The target is a DUF2267 domain-containing protein from Bacteria.

Target sequence: MTTTGLDIFDATLQKTVPWVNELGEELGWEDKHQVLQGLRATLHALLDRFTVEEAAHLEAQLPILLGGFYYENWRPAARPTKDRTKEEFLNHIRHYFSNINADIDAESLVRAVFKIMA
Starting binder, a 73-residue minibinder: MSRKERIKEKLKEKYSDEETEEIMNLLEEKRKKYEKDSRKALLVMYLEKLISDFDIDFAEDIGFEEYLKKLDQ

Predicted structure:
Amino acid sequence: MTTTGLDIFDATLQKTVPWVNELGEELGWEDKHQVLQGLRATLHALLDRFTVEEAAHLEAQLPILLGGFYYENWRPAARPTKDRTKEEFLNHIRHYFSNINADIDAESLVRAVFKIMA
Amino acid sequence: MSRKERIKEKLKEKYSDEETEEIMNLLEEKRKKYEKDSRKALLVMYLEKLISDFDIDFAEDIGFEEYLKKLDQ
């Protein structure tokens, strides 16, 4: 049963909530706001490495709400990112996440996001 | 050098030529199926991007071999 009366809103919520819940369970994080921000940070770091056209096609595979969150902080002049080391990649995630909690393990976050996609 | 060739080059740092070809075929097969399982399609594309842009060691730190086994199922 829908909670908004608009099927498209209810559908994107139904698709998005499992991403957040599964990621939170994988990380052991109780704060769903923190989980959502970790998910957003990781998706930014991954998608920002693709061309604009490639990122648009990949974003279309996400639930609509998550795709919208990607574009909320989208900075086209700063992409594609071309870092070549693991630590540089993880620092992009730390940067996006630093507004909320600077004490995260970025590698574990990335691993958890990949794991919920498997 | 193409992304496909870069991925092959990185895989050969750890895998035999035969294993590398098997991995490449598996990834290509699963990419063709991505529209029917959006999460697995994203997984394949992101794994390939990490291998291409970085190295196999980083991909392994993220769990590449584990995900290959799951995709092969």

Nothing here was measured in a lab: the structures are modelled, and each effect is called by how well a structure prediction model rates the interface.

The first edit is Leu43Tyr, in the binder's helix 3, and it makes the design less likely to bind, by the model. Leu43 lies against the target's Phe114, Met117 and Ala118, and the new tyrosine touches the same three residues. Binder Asp61 even gains a salt bridge with the target's Arg111. The contact list therefore doesn't explain the loss. One possible reason is that tyrosine brings extra bulk and a polar hydroxyl to a spot that leucine fills with plain hydrocarbon. The starting design remains the parent.

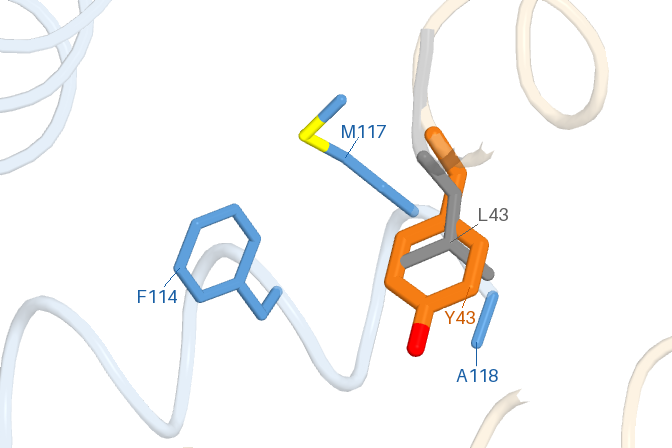
Leu43Tyr on the binder, with the old side chain in gray, the new one in orange and the target's Phe114, Met117 and Ala118 in blue. These views use one predicted model apiece and draw its polar contacts as dashes; the text goes by what most predictions agree on, which may be fewer bonds.

Next come two neighboring edits in helix 4, Asp61Ala and Ile62Arg, made together. By the model, this design is far less likely to bind. In the parent, Asp61 forms a salt bridge with the target's Lys86 and a backbone hydrogen bond to Arg111, though it also sits near the like-charged Glu107. Ile62 rests against Val110 and Phe114. With both edits in place, the model can't settle on how the two proteins fit together, so there are no new contacts to compare. Losing a negative charge that pairs with Lys86 and putting a positive one where a greasy side chain sat could each hurt, but the pair can't say which matters more. The parent is unchanged.

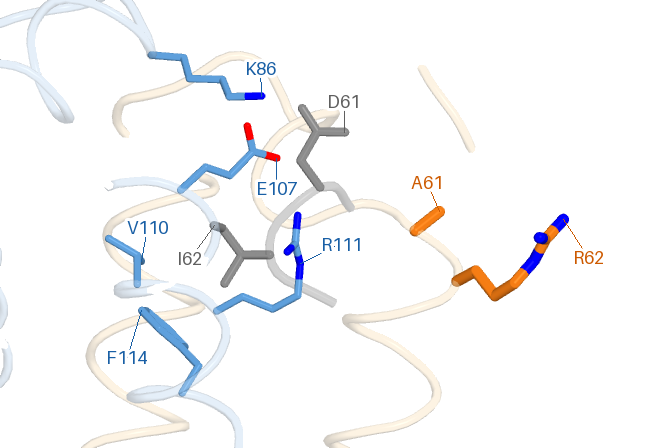
Asp61Ala and Ile62Arg, laid onto the earlier design's pose, with the target's Lys86, Glu107, Val110, Arg111 and Phe114.

Leu47Val in helix 3 is paired with Phe58Tyr in helix 4, and the result is again far less likely to bind, by the model. Leu47 touches the target's Phe114, while the shorter valine has no steady contact with the target. Tyr58 keeps the parent's contacts with Lys86 and Phe89. Elsewhere, binder Asp53 no longer lies against Arg49, and Ile62 loses Val110. The contacts make the shortened side chain at 47 the likelier problem, but the two edits were never separated. The starting design still stands as parent.

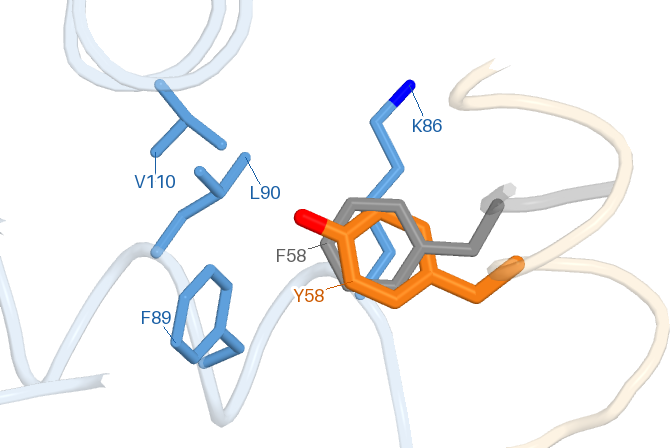
Phe58Tyr on the binder, beside the target's Lys86, Phe89, Leu90 and Val110.

Tyr46Phe, a single edit in the middle of helix 3, removes only a hydroxyl group. This design is more likely to bind, by the model, and becomes the new parent. Both side chains nestle among the target's Leu46, Leu47, Phe50, Phe114 and Met117. Those neighbors are all nonpolar, so a ring without a hydroxyl probably suits them better. Not every change is a gain: binder Tyr67 loses its hydrogen bond to the backbone of Arg111, while Leu71 picks up contact with Ala118.

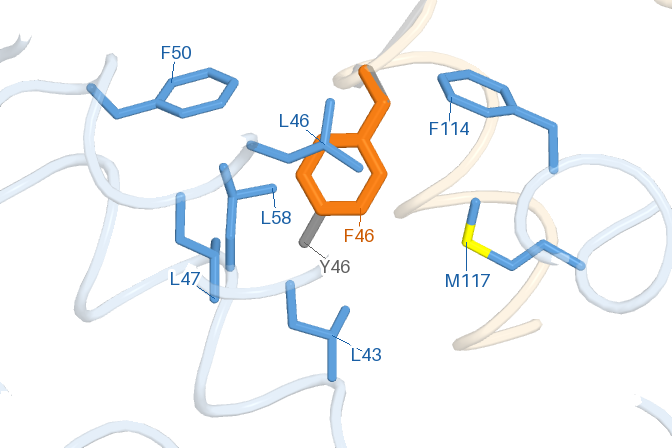
Tyr46Phe on the binder, with the target's Leu43, Leu46, Leu47, Phe50, Leu58, Phe114 and Met117.

On that parent, Met45Leu swaps one greasy helix 3 side chain for another. The design is about as likely to bind as before, by the model, and the edit isn't carried forward. Both methionine and leucine touch the target's Leu58, a nonpolar partner that seems content with either.

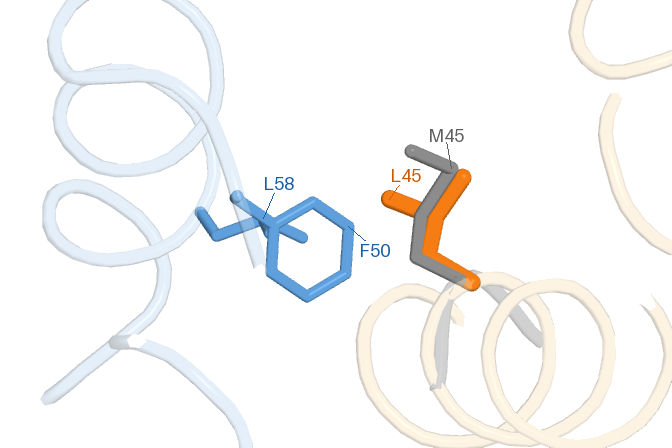
Met45Leu on the binder, near the target's Phe50 and Leu58.

Two edits follow together: Phe46Tyr, which restores the original residue, and Phe58Thr in helix 4. The design is less likely to bind, by the model, so the parent stays. Tyr46 now touches the target's Leu46, Phe89 and Phe114, without the parent's contacts to Leu47, Phe50 and Met117. Thr58 keeps Lys86 but gives up Phe89, as might be expected when a small side chain replaces an aromatic ring. Either edit could be costly, and this design can't divide the blame.

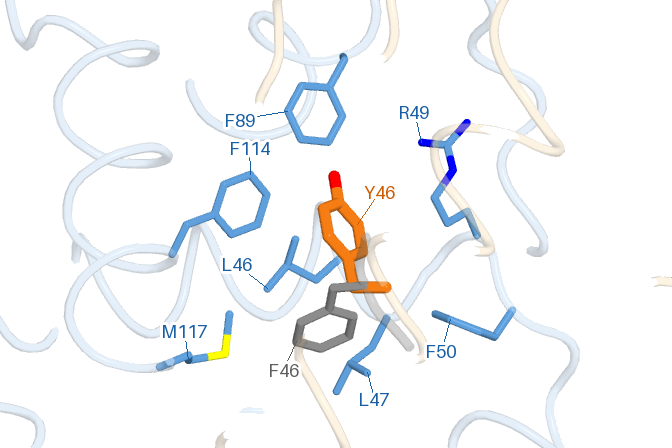
Phe46Tyr on the binder, with the target's Leu46, Leu47, Arg49, Phe50, Phe89, Phe114 and Met117.

Asp53Lys, near the end of helix 3, is combined with Ile62Lys in helix 4. Together they leave the design far less likely to bind, by the model. Asp53 holds the target's Arg49 in a salt bridge, and a lysine there would set positive against positive. Ile62 lies against Val110 and Phe114, where a charged side chain is a poor substitute for a greasy one. Both are plausible causes, but the model finds no dependable arrangement of the complex, and the edits aren't tested apart. Neither is kept.

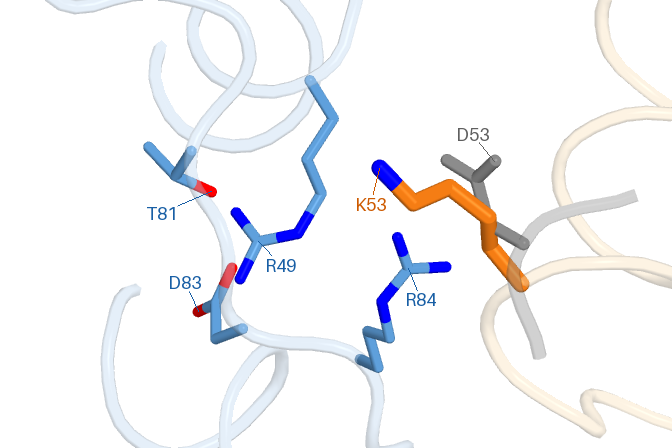
Asp53Lys on the binder, with the target's Arg49, Thr81, Asp83 and Arg84.

Ala41Ser in helix 3 and Leu71Met in helix 5 also arrive as a pair. This design is more likely to bind, by the model, and both edits carry forward in a new parent. The direct contacts give little explanation: Ser41 only grazes the target's Gln61, and Met71 touches Ala118 more lightly than leucine did. Binder Tyr67 regains its hydrogen bond to the backbone of Arg111, but Ile62 loses Val110. The gain belongs to the pair, with no clear cause.

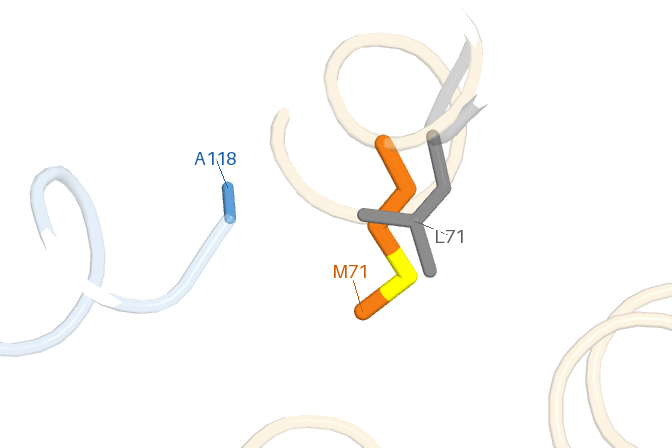
Leu71Met on the binder, beside the target's Ala118.

From this parent, Ile62Val in helix 4 and Met71Phe in helix 5 are tried together, and the design is less likely to bind, by the model. Val62 touches the target's Val110 and Phe114, but the parent's backbone hydrogen bond from residue 62 to Arg111 is gone. Phe71 loses even the faint contact that methionine has with Ala118. Binder Tyr67 gains contacts, which evidently don't make up for the change. Which edit does the harm is unclear, and the parent holds.

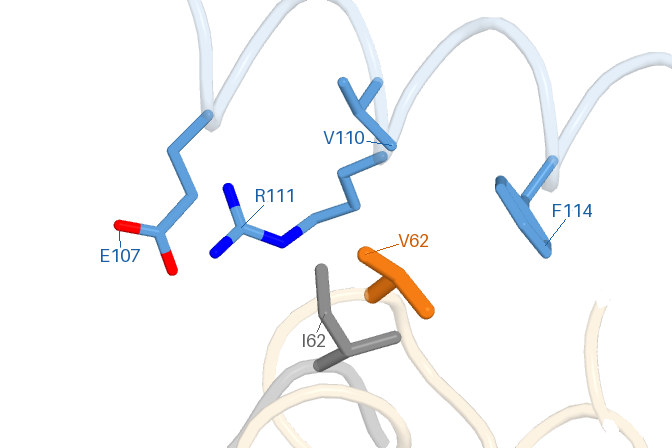
Ile62Val on the binder, with the target's Glu107, Val110, Arg111 and Phe114.

Arg39Tyr, in helix 3, stands alone. It makes the design less likely to bind, by the model, and is dropped. Arg39 does several jobs at once: it lies against the target's Trp19 and Met117, forms a salt bridge with Glu22 and hydrogen-bonds to the backbone of Ile116. Tyr39 keeps Trp19 and adds Gln61 and Pro63, but loses the rest. Tyrosine has no positive charge to offer Glu22, which is probably part of the cost.

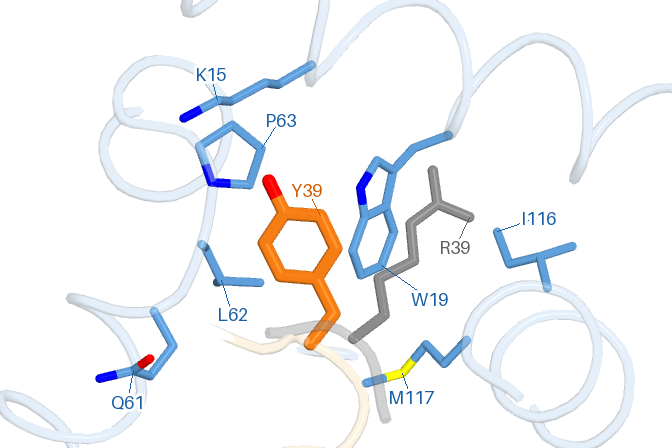
Arg39Tyr on the binder, with the target's Lys15, Trp19, Gln61, Leu62, Pro63, Ile116 and Met117.

One position along, Lys40Arg exchanges one positive side chain for another. By the model, the design is about equally likely to bind, and the parent stays as it is. Lysine and arginine both hydrogen-bond to the backbone of the target's Ala118, so the main interaction survives the swap.

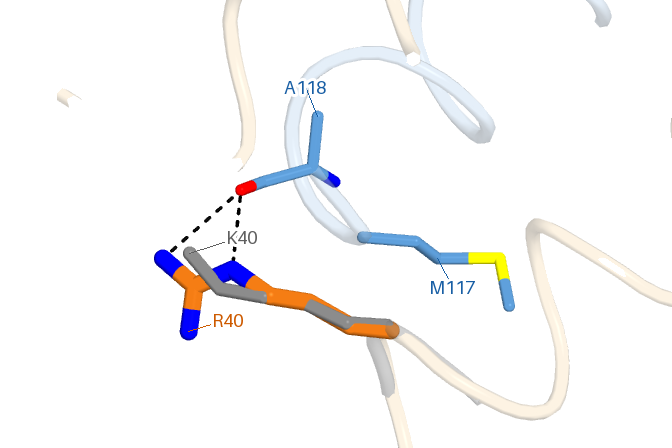
Lys40Arg on the binder, with the target's Met117 and Ala118.

Phe54Glu falls in the loop after helix 3, and it leaves the design less likely to bind, by the model. Phe54 spreads across the target's Arg49, Arg84, Thr85 and Phe89. Glu54 gains a salt bridge with Arg49 and still touches Arg84, but loses Thr85 and Phe89. The new charge pairing apparently doesn't repay the lost aromatic surface. The edit goes no further.

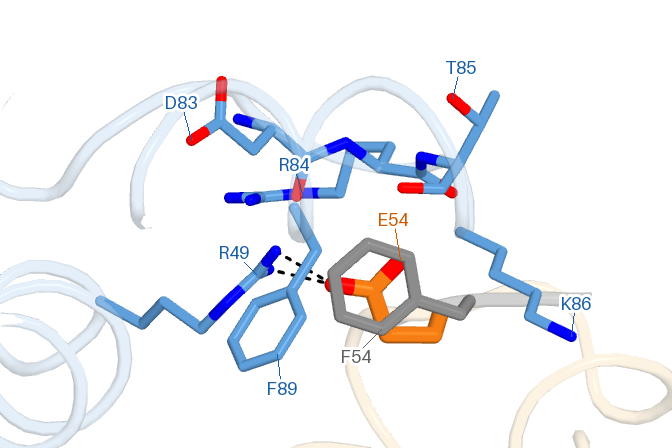
Phe54Glu on the binder, with the target's Arg49, Asp83, Arg84, Thr85, Lys86 and Phe89.

Leu43Val returns to the position where tyrosine was tried, this time with a smaller side chain. The design is far less likely to bind, by the model, and the parent is retained. Val43 keeps the target's Met117 but loses Phe114 and Ala118, and binder Lys40 also drops its hydrogen bond to the backbone of Ala118. Valine is probably too short to fill the space leucine occupies.

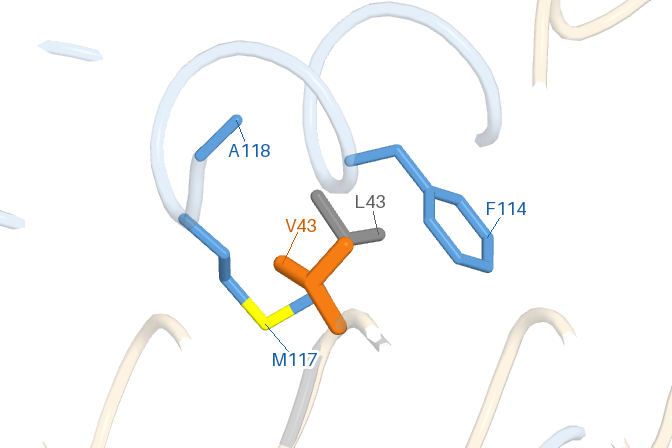
Leu43Val on the binder, beside the target's Phe114, Met117 and Ala118.

In helix 5, Tyr67Val trades a large aromatic side chain for a small greasy one. The design is more likely to bind, by the model, and becomes the parent. That isn't obvious from residue 67 itself: the tyrosine hydrogen-bonds to the backbone of the target's Arg111 and lies against Phe114 and Lys115, whereas Val67 makes only slight contact with Phe114 and Ala118. Nearby, binder Lys70 gains a hydrogen bond to the backbone of Lys115, and Ile62 regains Val110. Those gains may help, but the contacts don't settle the matter.

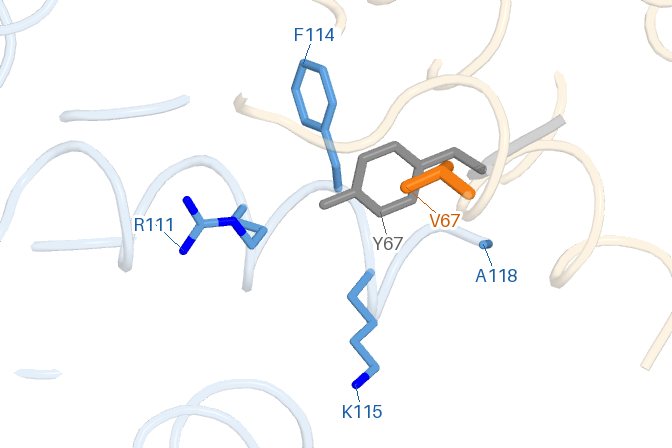
Tyr67Val on the binder, with the target's Arg111, Phe114, Lys115 and Ala118.

Ser38Ala and Arg39Glu, side by side in helix 3, are made together on the new parent. The design is less likely to bind, by the model. Ala38 still touches the target's Gln61, as serine does. Glu39 keeps only Trp19, losing Met117, the backbone of Ile116 and the salt bridge with Glu22. Facing Glu22 with another negative charge is the likelier fault, though the edits come as a pair. The parent keeps both original residues.

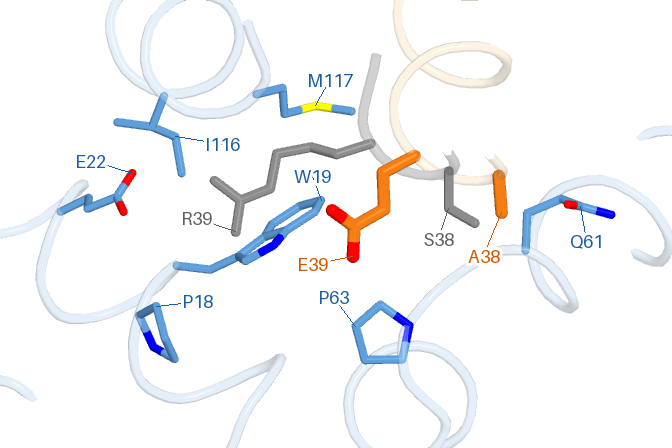
Ser38Ala and Arg39Glu on the binder, with the target's Pro18, Trp19, Glu22, Gln61, Pro63, Ile116 and Met117.

Ser38Trp puts the largest side chain where a small one sits. The design is less likely to bind, by the model, despite a longer list of contacts: serine touches only the target's Gln61, while Trp38 reaches Trp19, Gln61, Leu62 and Pro63. The contacts don't explain the drop, though the sheer size of tryptophan may be hard to accommodate. The parent is unchanged.

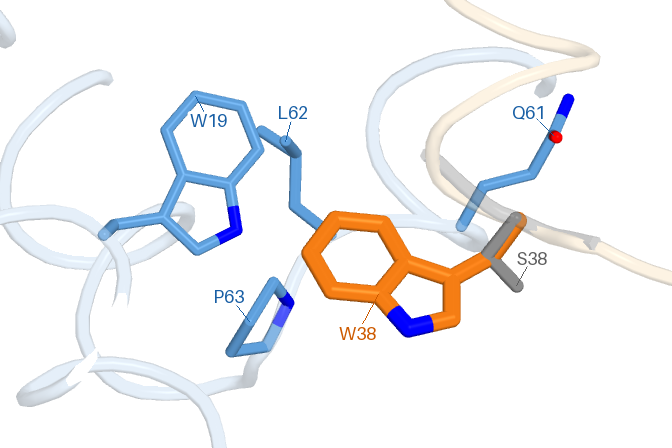
Ser38Trp on the binder, with the target's Trp19, Gln61, Leu62 and Pro63.

Asp53Glu keeps the negative charge in helix 3 but lengthens the side chain. It makes the design neither more nor less likely to bind, by the model, and isn't adopted. Both acids form a salt bridge with the target's Arg49, which is probably why the swap matters so little, even though binder Lys49 loses its hydrogen bond to the backbone of that same arginine.

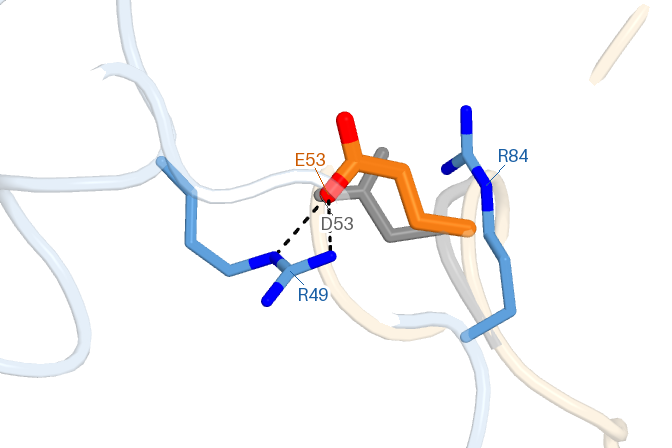
Asp53Glu on the binder, with the target's Arg49 and Arg84.

The overall best is the parent set by Tyr67Val. It carries four changes from the start, Ala41Ser, Tyr46Phe, Tyr67Val and Leu71Met, and is far more likely to bind than the starting design, by the model.

Final binder: MSRKERIKEKLKEKYSDEETEEIMNLLEEKRKKYEKDSRKSLLVMFLEKLISDFDIDFAEDIGFEEVLKKMDQ

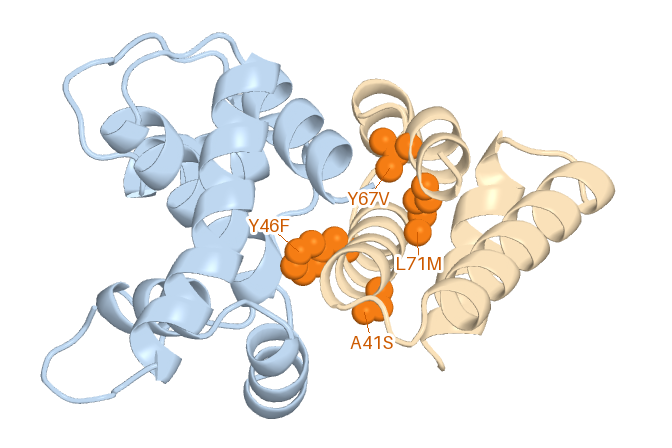
The whole final complex, with the target in pale blue, the binder in pale orange and the side chains that differ from the start as orange spheres.

For this target, the predictions favor a binder whose third helix carries a greasy stripe flanked by well-placed charges. Position 43 wants leucine, since both a bulkier tyrosine and a shorter valine do worse against Phe114, Met117 and Ala118. Position 46 favors phenylalanine over tyrosine among the target's nonpolar side chains, and position 45 accepts methionine or leucine. Around that stripe, arginine at 39 suits Glu22, an acid at 53 suits Arg49, and either lysine or arginine serves at 40. Position 38 is best left small, as tryptophan does worse there.

Beyond the helix, an aromatic residue at 54 is favored over an acid. Leucine at 47, phenylalanine at 58, and the aspartate and isoleucine at 61 and 62 look worth keeping, but their replacements were only tested in pairs, so that advice is less certain. In helix 5, valine is favored over tyrosine at 67, while methionine at 71 did well only alongside Ala41Ser. Above all, the predictions advise against putting positive charge beside Arg49 or negative charge beside Glu22, and against trading a well-fitted greasy side chain for a charged one, even when the new residue finds a salt bridge.